# Changing a nanobody against ribosome hibernation promoting factor

The target is ribosome hibernation promoting factor from the Bacteroidota/Chlorobiota group: MIKINITSRHFKAHETLQDYIKNEIETLSKYHEEILHADVILSYEKAVNSIKSCEINIKLRDKLIAASESSDDYHKSIDKAIDKIETQLLKYKSKNKKEKNNIKKEIIKTI

The starting nanobody, numbered sequentially along its chain: QVQLVESGGGLVQAEGSLRLSCLVSGDISSVASMGWYRQAPGKQREFVARITFNDNTLYADSVRGRFTISKDNSKKTLYLQMGSLQPEDTAVYYCRLREGRTYWGQGTQVTVSS

Co-folded model of the target and the binder:
């Protein structure tokens, strides 16, 4: 289980939104076995037509991986931030095992 | 390139049931995250349900206890069983898959009449 800390600036995030974040971050364990912890910051700008932002910081043994995304919806911002983190984790993993990456993804691509 | 094709939408009376299917063009047994989202006219897309590669599930509060997400790896299909449907469940339902990147289906219309 990844230690996950979620901070919501100037608002209180509903339990379902927190669970959404935790579940998506837990899937990152598929790509890296030693994620030490994750820090998530949710924020917003403007009371009307709010810009909703998600920043995710993933601490690995020897590196910090981070992404930040903004949109009109927290789930959307979280999804985009997770996509960026996933890309970085896959790139980090491939530095030492590049050609063996994701044989299953190649199988999916060939259908 | 992964393709997602939703089916199973339609018109149903309140308190009725529908089962949505999302057929995936590739293997889904280890896909990191799969789920359903919906969007009603004039509203923001909202999360409905999700299942992860290790079979953890999560539901939006509005559907908890009425909807069930599942997948069948051999059929490469994600399902959403919808029960006790209400008019506020009327929306286009989208399948989402995340594995290295995010893929979306075209959507299937669900209309619940009173």
């Amino acid at each position: 289980m990844i230690k996950i800390n979620i901070t919501s600036r100037h608002f209180k995030a509903h339990e379902t939104l927190q669970d959404y974040i935790k579940n998506e971050i837990e899937t990152l364990s598929k790509y890296h076995e030693e994620i030490l912890h994750a820090d998530v910051i949710l924020s917003y700008e403007k009371a009307v037509n709010s810009i909703k932002s998600c920043e995710i910081n993933i601490k690995l043994r020897d590196k910090l991986i981070a992404a930040s995304e903004s949109s009109d919806d927290y789930h959307k911002s979280i999804d985009k931030a997770i996509d960026k983190i996933e890309t970085q984790l896959l790139k980090y993993k491939s530095k030492n095992k590049k050609e063996k990456n994701n044989i299953k993804k190649e199988i999916i691509k060939t259908i | 390139q992964v393709q997602l094709v939703e089916s199973g939408g339609g018109l149903v009376q309140a308190e009725g049931s529908l089962r949505l299917s999302c057929l995936v063009s590739g293997d889904i047994s280890s896909v990191a995250s799969m789920g359903w989202y919906r969007q009603a006219p004039g509203k923001q897309r909202e999360f409905v349900a999700r299942i992860t590669f290790n079979d953890n599930t999560l539901y939006a509060d509005s559907v908890r206890g009425r909807f069930t997400i599942s997948k069948d790896n051999s059929k490469k299909t994600l399902y959403l069983q919808m029960g006790s449907l209400q008019p506020e469940d009327t929306a286009v339902y989208y399948c989402r898959l995340r594995e290295g990147r995010t893929y979306w289906g075209q959507g299937t219309q669900v209309t619940v009449s009173s």

All structures and binding outcomes here are predicted by computation rather than measured.

## The CDR loops along the target's helices

Would a mutant with S to N at position 30, R to N at 98 and E to N at 99 outcompete its parent, the starting nanobody?

Result: No, it is predicted to lose badly, with no reliable binding pose. In the parent's CDR3, R98 forms salt bridges with target E24 and E86, and E99 with target K30. Neutral asparagine cannot form these, which may explain the loss. A losing mutant is dropped, so the parent is always the best design so far.

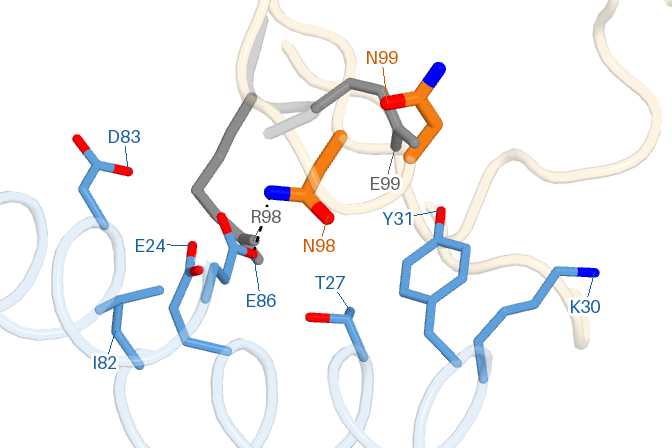
R to N at 98 and E to N at 99 near target E24, K30 and E86, with old side chains gray, new ones orange and target residues blue. The close-ups each come from a single predicted structure, whose polar contacts are dashed; only those that persist from model to model count as bonds in the text.

True or false: with S to Q at position 29, V to Q at 31 and L to K at 58, the nanobody binds less well than the parent.

Result: True, it is predicted to bind far less well, and its placement is uncertain. The parent's CDR1 residues S29 and V31 make little contact, while L58 in CDR2 rests against target D19 and Y20. Lysine may fit there poorly, but its effect is not isolated.

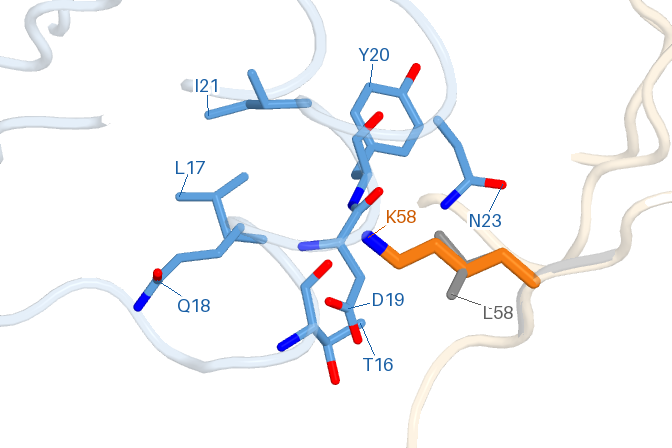
L to K at 58, overlaid on the parent's pose near target D19 and Y20.

How do F to H at position 53 and R to N at 96 affect affinity?

Result: They are predicted to lower it sharply, leaving no dependable pose. The parent's F53 lies against target T27 and K30, and its R96 pairs with target E24 and D79. The smaller, more polar ring or the lost charge could be responsible.

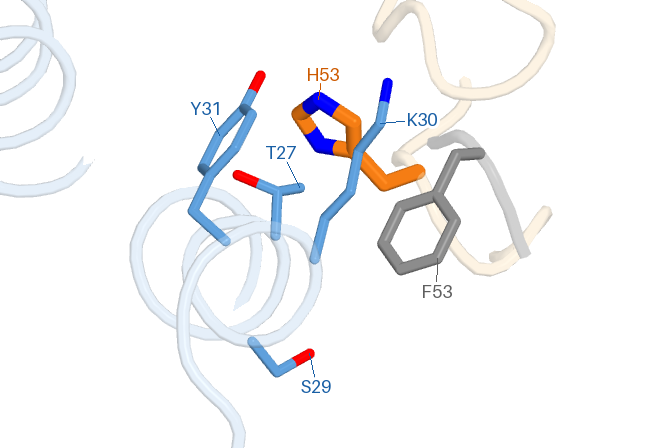
F to H at 53, overlaid on the parent's pose near target T27 and K30.

Is a mutant with F to Y at position 53 and E to Q at 99 a stronger binder, a weaker one or no different?

Result: Much weaker, by prediction, with no settled pose. Tyrosine keeps the aromatic ring, but glutamine cannot reproduce E99's salt bridge to target K30. This arrangement of the complex may depend on that bridge.

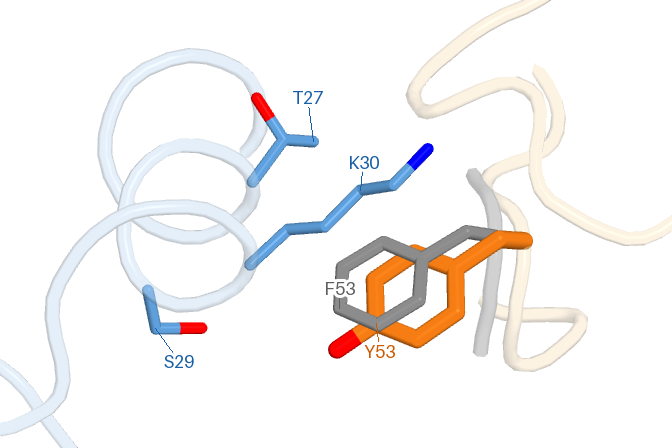
F to Y at 53, overlaid on the parent's pose near target T27 and K30.

## Position 50 and the surrounding loops

Would S to Y at position 30 with R to Y at 50 outcompete the parent?

Result: No, a heavy loss is expected. The new Y50 contacts target Y20 and N23 and hydrogen-bonds to E24, but lacks arginine's salt bridge. Binder position 30 loses its backbone hydrogen bond to target K30. The nanobody also shifts, and its T52 and R98 give up bonding or packing with target T27.

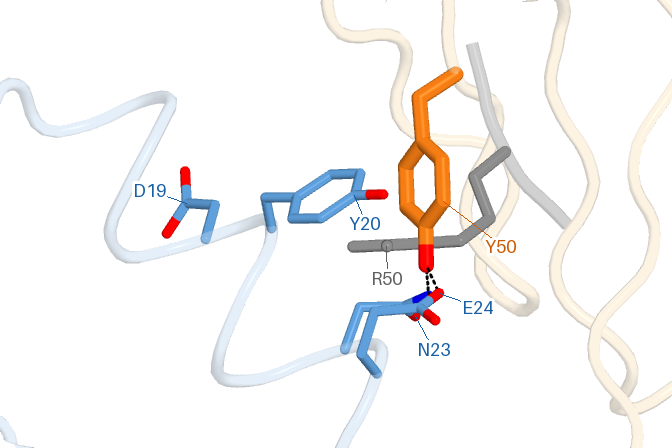
R to Y at 50 beside target Y20, N23 and E24.

True or false: D to E at position 27 with T to R at 52 weakens binding.

Result: True, predicted binding falls steeply and no clear pose emerges. Binder D27 has no stable contact, whereas T52 sits against target T27. A long arginine may crowd that spot.

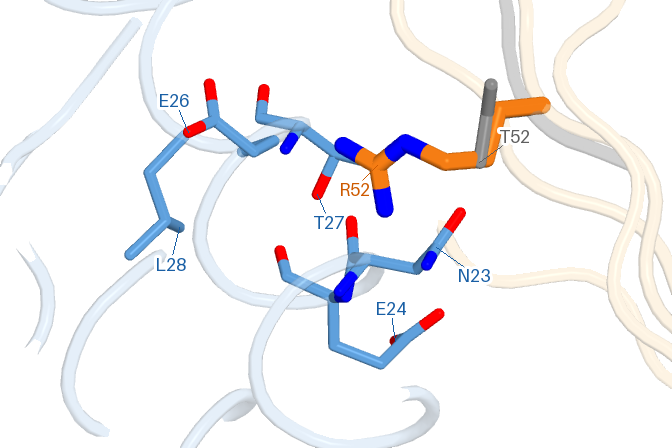
T to R at 52, overlaid on the parent's pose near target E24 and T27.

What do R to I at position 50 and R to Y at 101 do to affinity?

Result: They raise predicted affinity, and this mutant becomes the parent. I50 gives up arginine's salt bridge and hydrogen bond but still covers target Y20 and E24, so nonpolar packing seems adequate here. Position 101 only grazes the target, before and after. Binder A32 now meets target Y31, and R98 gains a hydrogen bond to the backbone of target E24.

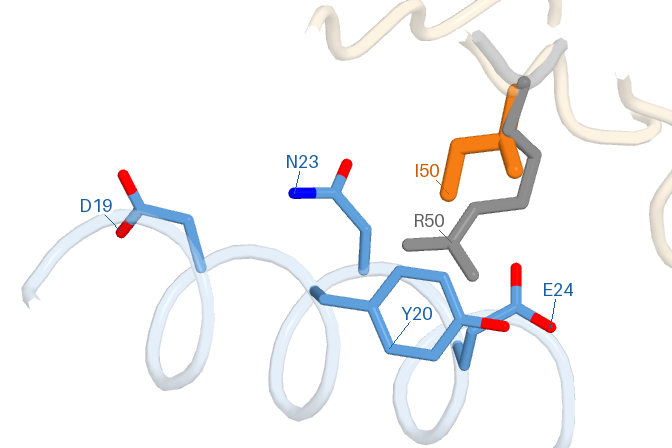
R to I at 50 beside target Y20 and E24.

Stronger, weaker or unchanged: where does a mutant with A to K at position 32 and E to Q at 99 belong?

Result: Far weaker, as modelled. K32 gains a salt bridge to target E86 but brings its positive charge close to target K30. Meanwhile Q99 loses glutamate's bonds to target K30 and Y31, and binder S30 lets go of K30 too. The new bridge apparently cannot compensate.

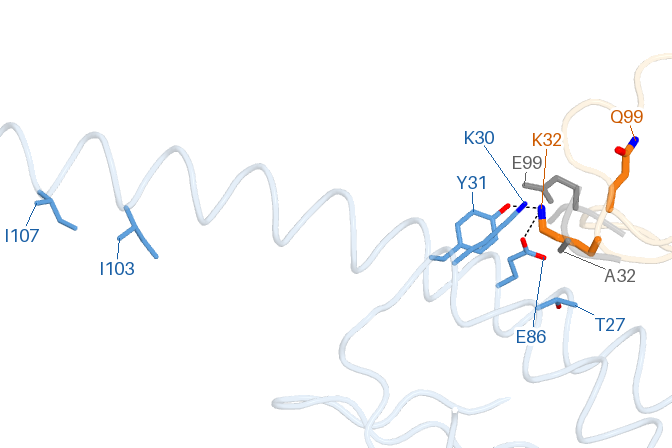
A to K at 32 and E to Q at 99 near target K30, Y31 and E86.

Would S to R at position 30, A to T at 32 and R to Q at 96 beat the parent?

Result: No, the mutant is predicted to trail far behind, without a trustworthy pose. Glutamine cannot keep R96's salt bridges to target E24 and D79. Arginine at 30 might also repel target K30, and threonine needs more room than alanine beside target Y31.

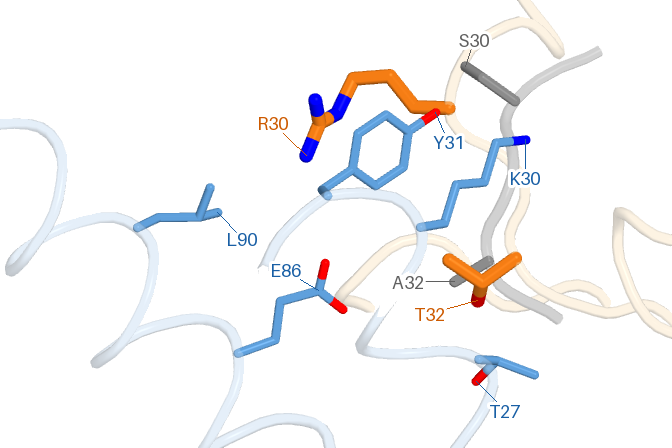
A to T at 32 and S to R at 30 near target K30 and Y31.

True or false: with F to Y at position 53 and Y to R at 101, the nanobody no longer binds as well as the parent.

Result: False, it is predicted to bind better, and both changes carry forward. Y53 lies against target T27 and K30 as phenylalanine does, while the restored R101 merely brushes target E86. Framework D61 regains a hydrogen bond to target H14, and Q44 loses one to target D72. These contacts do not clearly explain the gain.

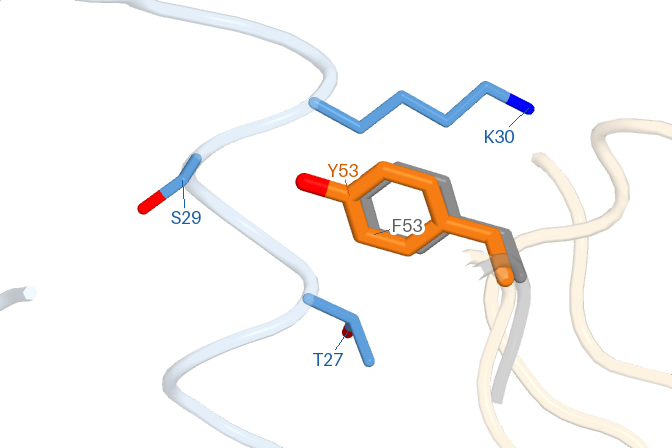
F to Y at 53 beside target T27 and K30.

## CDR3 and the target's acidic patch

How does affinity respond to Y to M at position 59 and R to S at 98?

Result: It is predicted to drop greatly, and the pose is unresolved. The parent's Y59 hardly reaches target T16, but its R98 bridges target E24 and E86, hydrogen-bonds to T27 and lies against I82. Short, neutral serine is the likelier culprit.

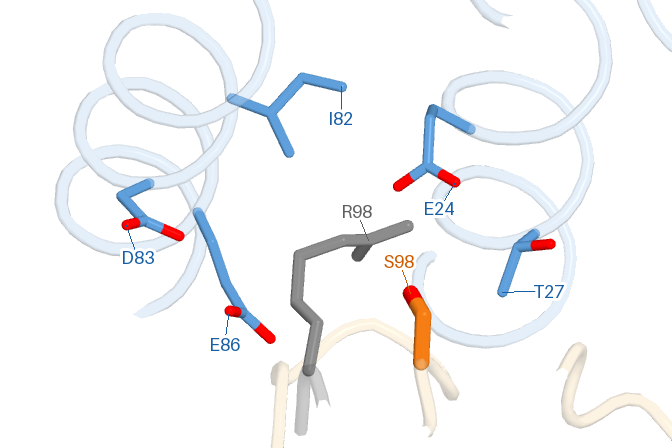
R to S at 98 among target E24, T27, I82 and E86.

Does a mutant with N to L at position 56, E to W at 99 and T to R at 102 count as stronger, weaker or the same?

Result: Much weaker in the prediction, with no convincing pose. The parent's N56 only skims target N23, but its E99 bonds to target K30 and Y31, and its T102 to target D83. The bulkier replacements may disrupt these polar contacts.

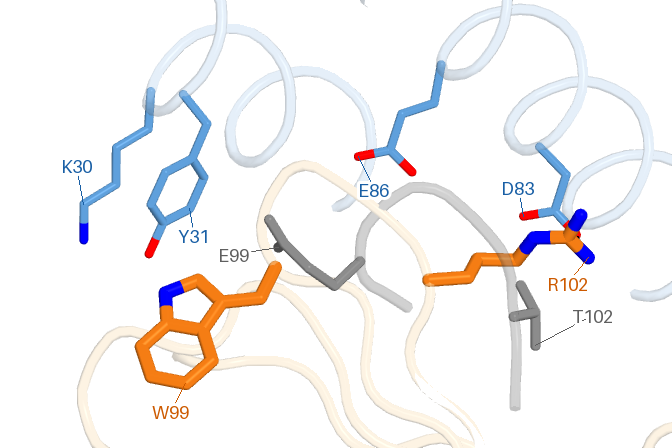
E to W at 99 and T to R at 102 near target K30, Y31 and D83.

Would S to L at position 30, Y to I at 59 and R to K at 96 outcompete the parent?

Result: No, it is expected to lose by a wide margin and finds no firm placement. Lysine keeps the charge but lacks the broad guanidinium group that R96 offers target E24 and D79. Leucine could also disturb the backbone bond from binder position 30 to target K30.

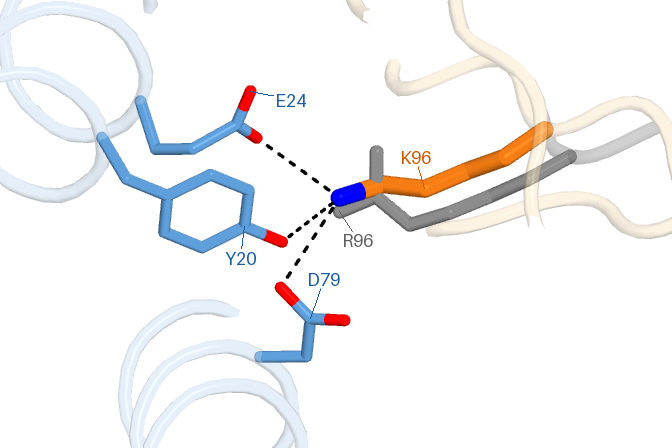
R to K at 96 near target Y20, E24 and D79.

## CDR2, CDR3 and the helix carrying target Y20

True or false: I to R at position 50, L to N at 58 and E to Q at 99 together weaken binding.

Result: False, predicted binding improves, and this mutant is the new parent. R50 recovers its salt bridge to target E24 and its hydrogen bond to the Y20 backbone. N58 still lies against target Y20 and, unlike leucine, hydrogen-bonds to H75 and the T16 backbone. Q99 loses the bridge to target K30, but the nanobody shifts: its S30 bonds to target Y31, Y37 to D79 and Q44 to K76.

This design differs only at position 58 from the earlier, far weaker mutant carrying Y53 and Q99. In that background, N58 accounts for the predicted advantage, perhaps by anchoring a pose that no longer needs the K30 bridge.

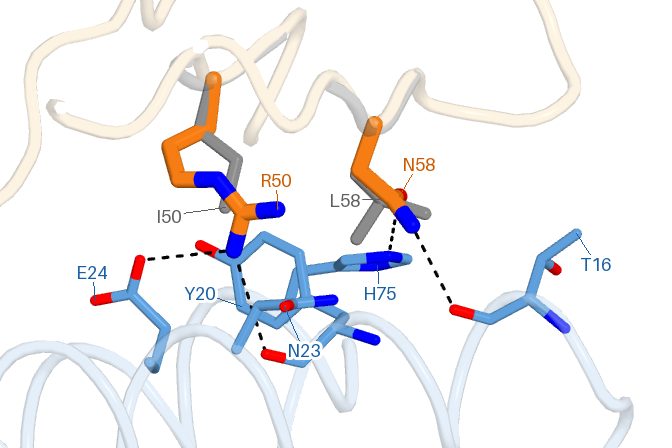
L to N at 58 and I to R at 50 near target T16, Y20, E24 and H75, with the old binder overlaid on the new pose.

How do V to Y at position 31 and R to S at 98 alter affinity?

Result: They are predicted to lower it greatly. The binder's new tyrosine reaches target K30, but S98 keeps only a hydrogen bond to target E86 in place of arginine's network. The pose moves, and binder N58 releases target T16. The extra packing seems a poor trade.

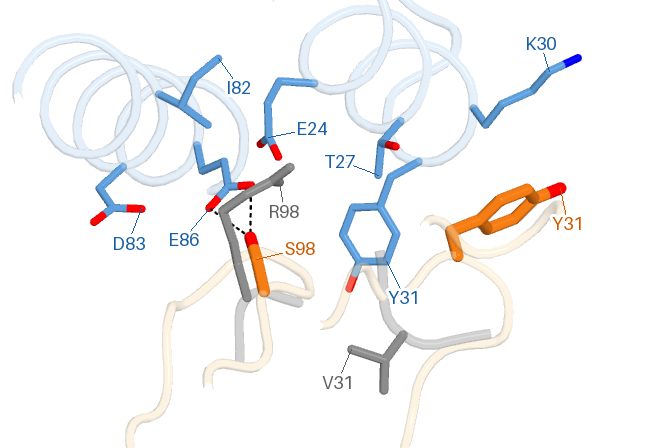
R to S at 98 and V to Y at 31 near target E24, K30 and E86.

Sort R to S at position 50 with R to K at 98: stronger, weaker or no different?

Result: A far weaker predicted binder. S50 hydrogen-bonds to target E24 but no longer covers Y20. K98 scarcely contacts target E24, I82, D83 or E86, suggesting that positive charge alone cannot replace arginine's shape and reach.

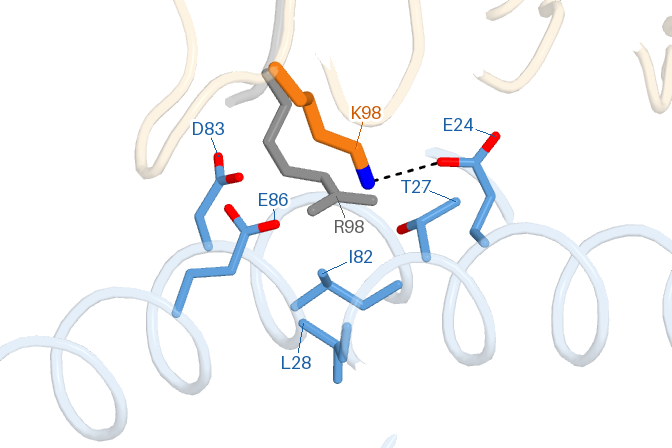
R to K at 98 near target E24, I82, D83 and E86.

Would S to P at position 30, R to Q at 50 and N to D at 58 outperform the parent?

Result: No, it is predicted to fare much worse, with no credible pose. Proline constrains the backbone that bonds to target Y31, and glutamine forfeits the salt bridge to target E24. Aspartate cannot donate a hydrogen bond to the target's T16 backbone as asparagine can. Any of these could matter.

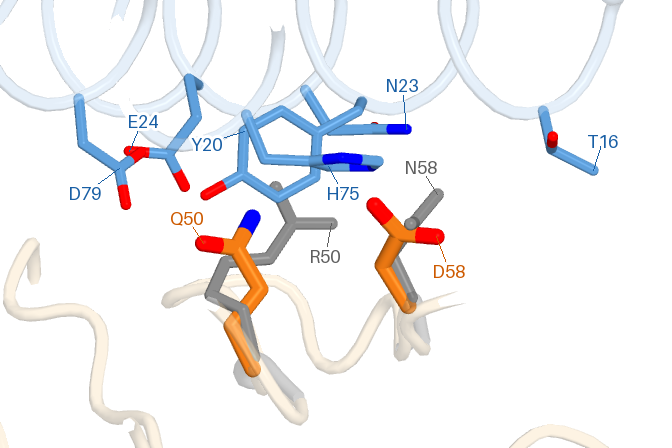
N to D at 58 and R to Q at 50, overlaid on the parent's pose near target T16, Y20, E24 and H75.

True or false: Y to H at position 53, G to N at 100 and T to L at 102 leave binding weaker than the parent's.

Result: True, far weaker by prediction, and the pose is in doubt. Histidine offers target T27 and K30 a smaller ring, and leucine lacks threonine's hydroxyl for target D83. Replacing glycine may also strain the backbone that bonds to target E86.

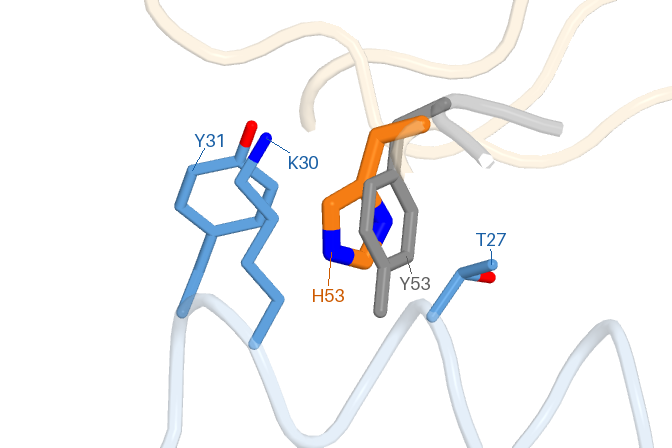
Y to H at 53 near target T27, K30 and Y31.

What happens to affinity with R to K at position 50, T to N at 52 and N to V at 56?

Result: Predicted affinity falls, though not drastically. K50 keeps the salt bridge to target E24 but loses the bond to the Y20 backbone. N52 still touches target T27, while V56 meets target N23 without asparagine's hydrogen bond. Binder S33 also releases target E24, and N58 trades T16 for N23. The weakening may reflect these scattered losses.

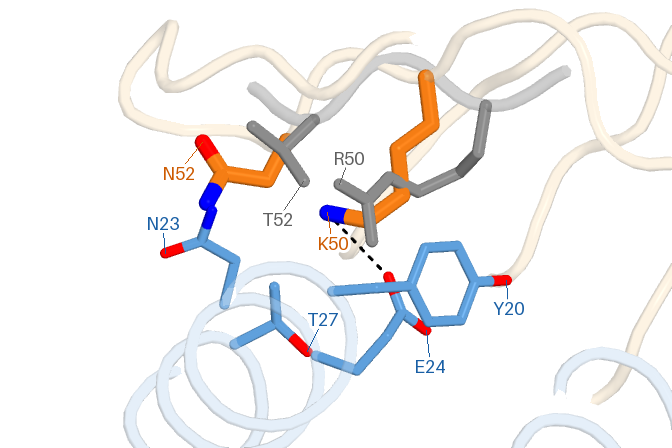
R to K at 50 and T to N at 52 near target Y20, E24 and T27.

## The whole interface

The best design carries F to Y at position 53, L to N at 58 and E to Q at 99. It has a confidently modelled interface and is predicted to bind far better than the start: QVQLVESGGGLVQAEGSLRLSCLVSGDISSVASMGWYRQAPGKQREFVARITYNDNTNYADSVRGRFTISKDNSKKTLYLQMGSLQPEDTAVYYCRLRQGRTYWGQGTQVTVSS

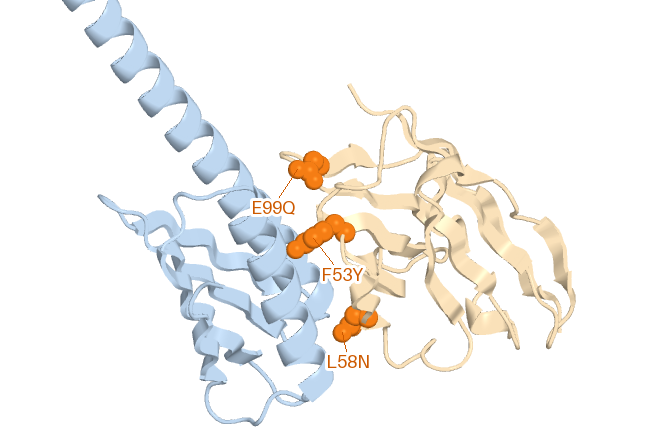
The final complex, with the target pale blue, the binder pale orange and side chains that differ from the start as orange spheres.

The predictions favor arginines at binder positions 96 and 98, facing the target's acidic E24, D79, D83 and E86. Every mutant replacing either one loses, even with lysine, though always alongside other changes. Binder G100 and T102 add hydrogen bonds to the same patch.

Around target Y20, the predictions favor aromatic F47 and, at position 50, a side chain that packs well: isoleucine serves, and arginine adds polar bonds. Position 58 is best as asparagine, bonding to target T16 and H75. Target T27 and K30 suit T52 with phenylalanine or tyrosine at 53, while binder N56 bonds to target N23, and framework Y37, Q44 and R45 engage target K76 and D79.

On this evidence, keep binder S30 and A32 small, and avoid shortening the CDR3 arginines or placing positive charge beside target K30. Keep E99 unless another anchor is present, since glutamine there is favored only in the design that also carries N58.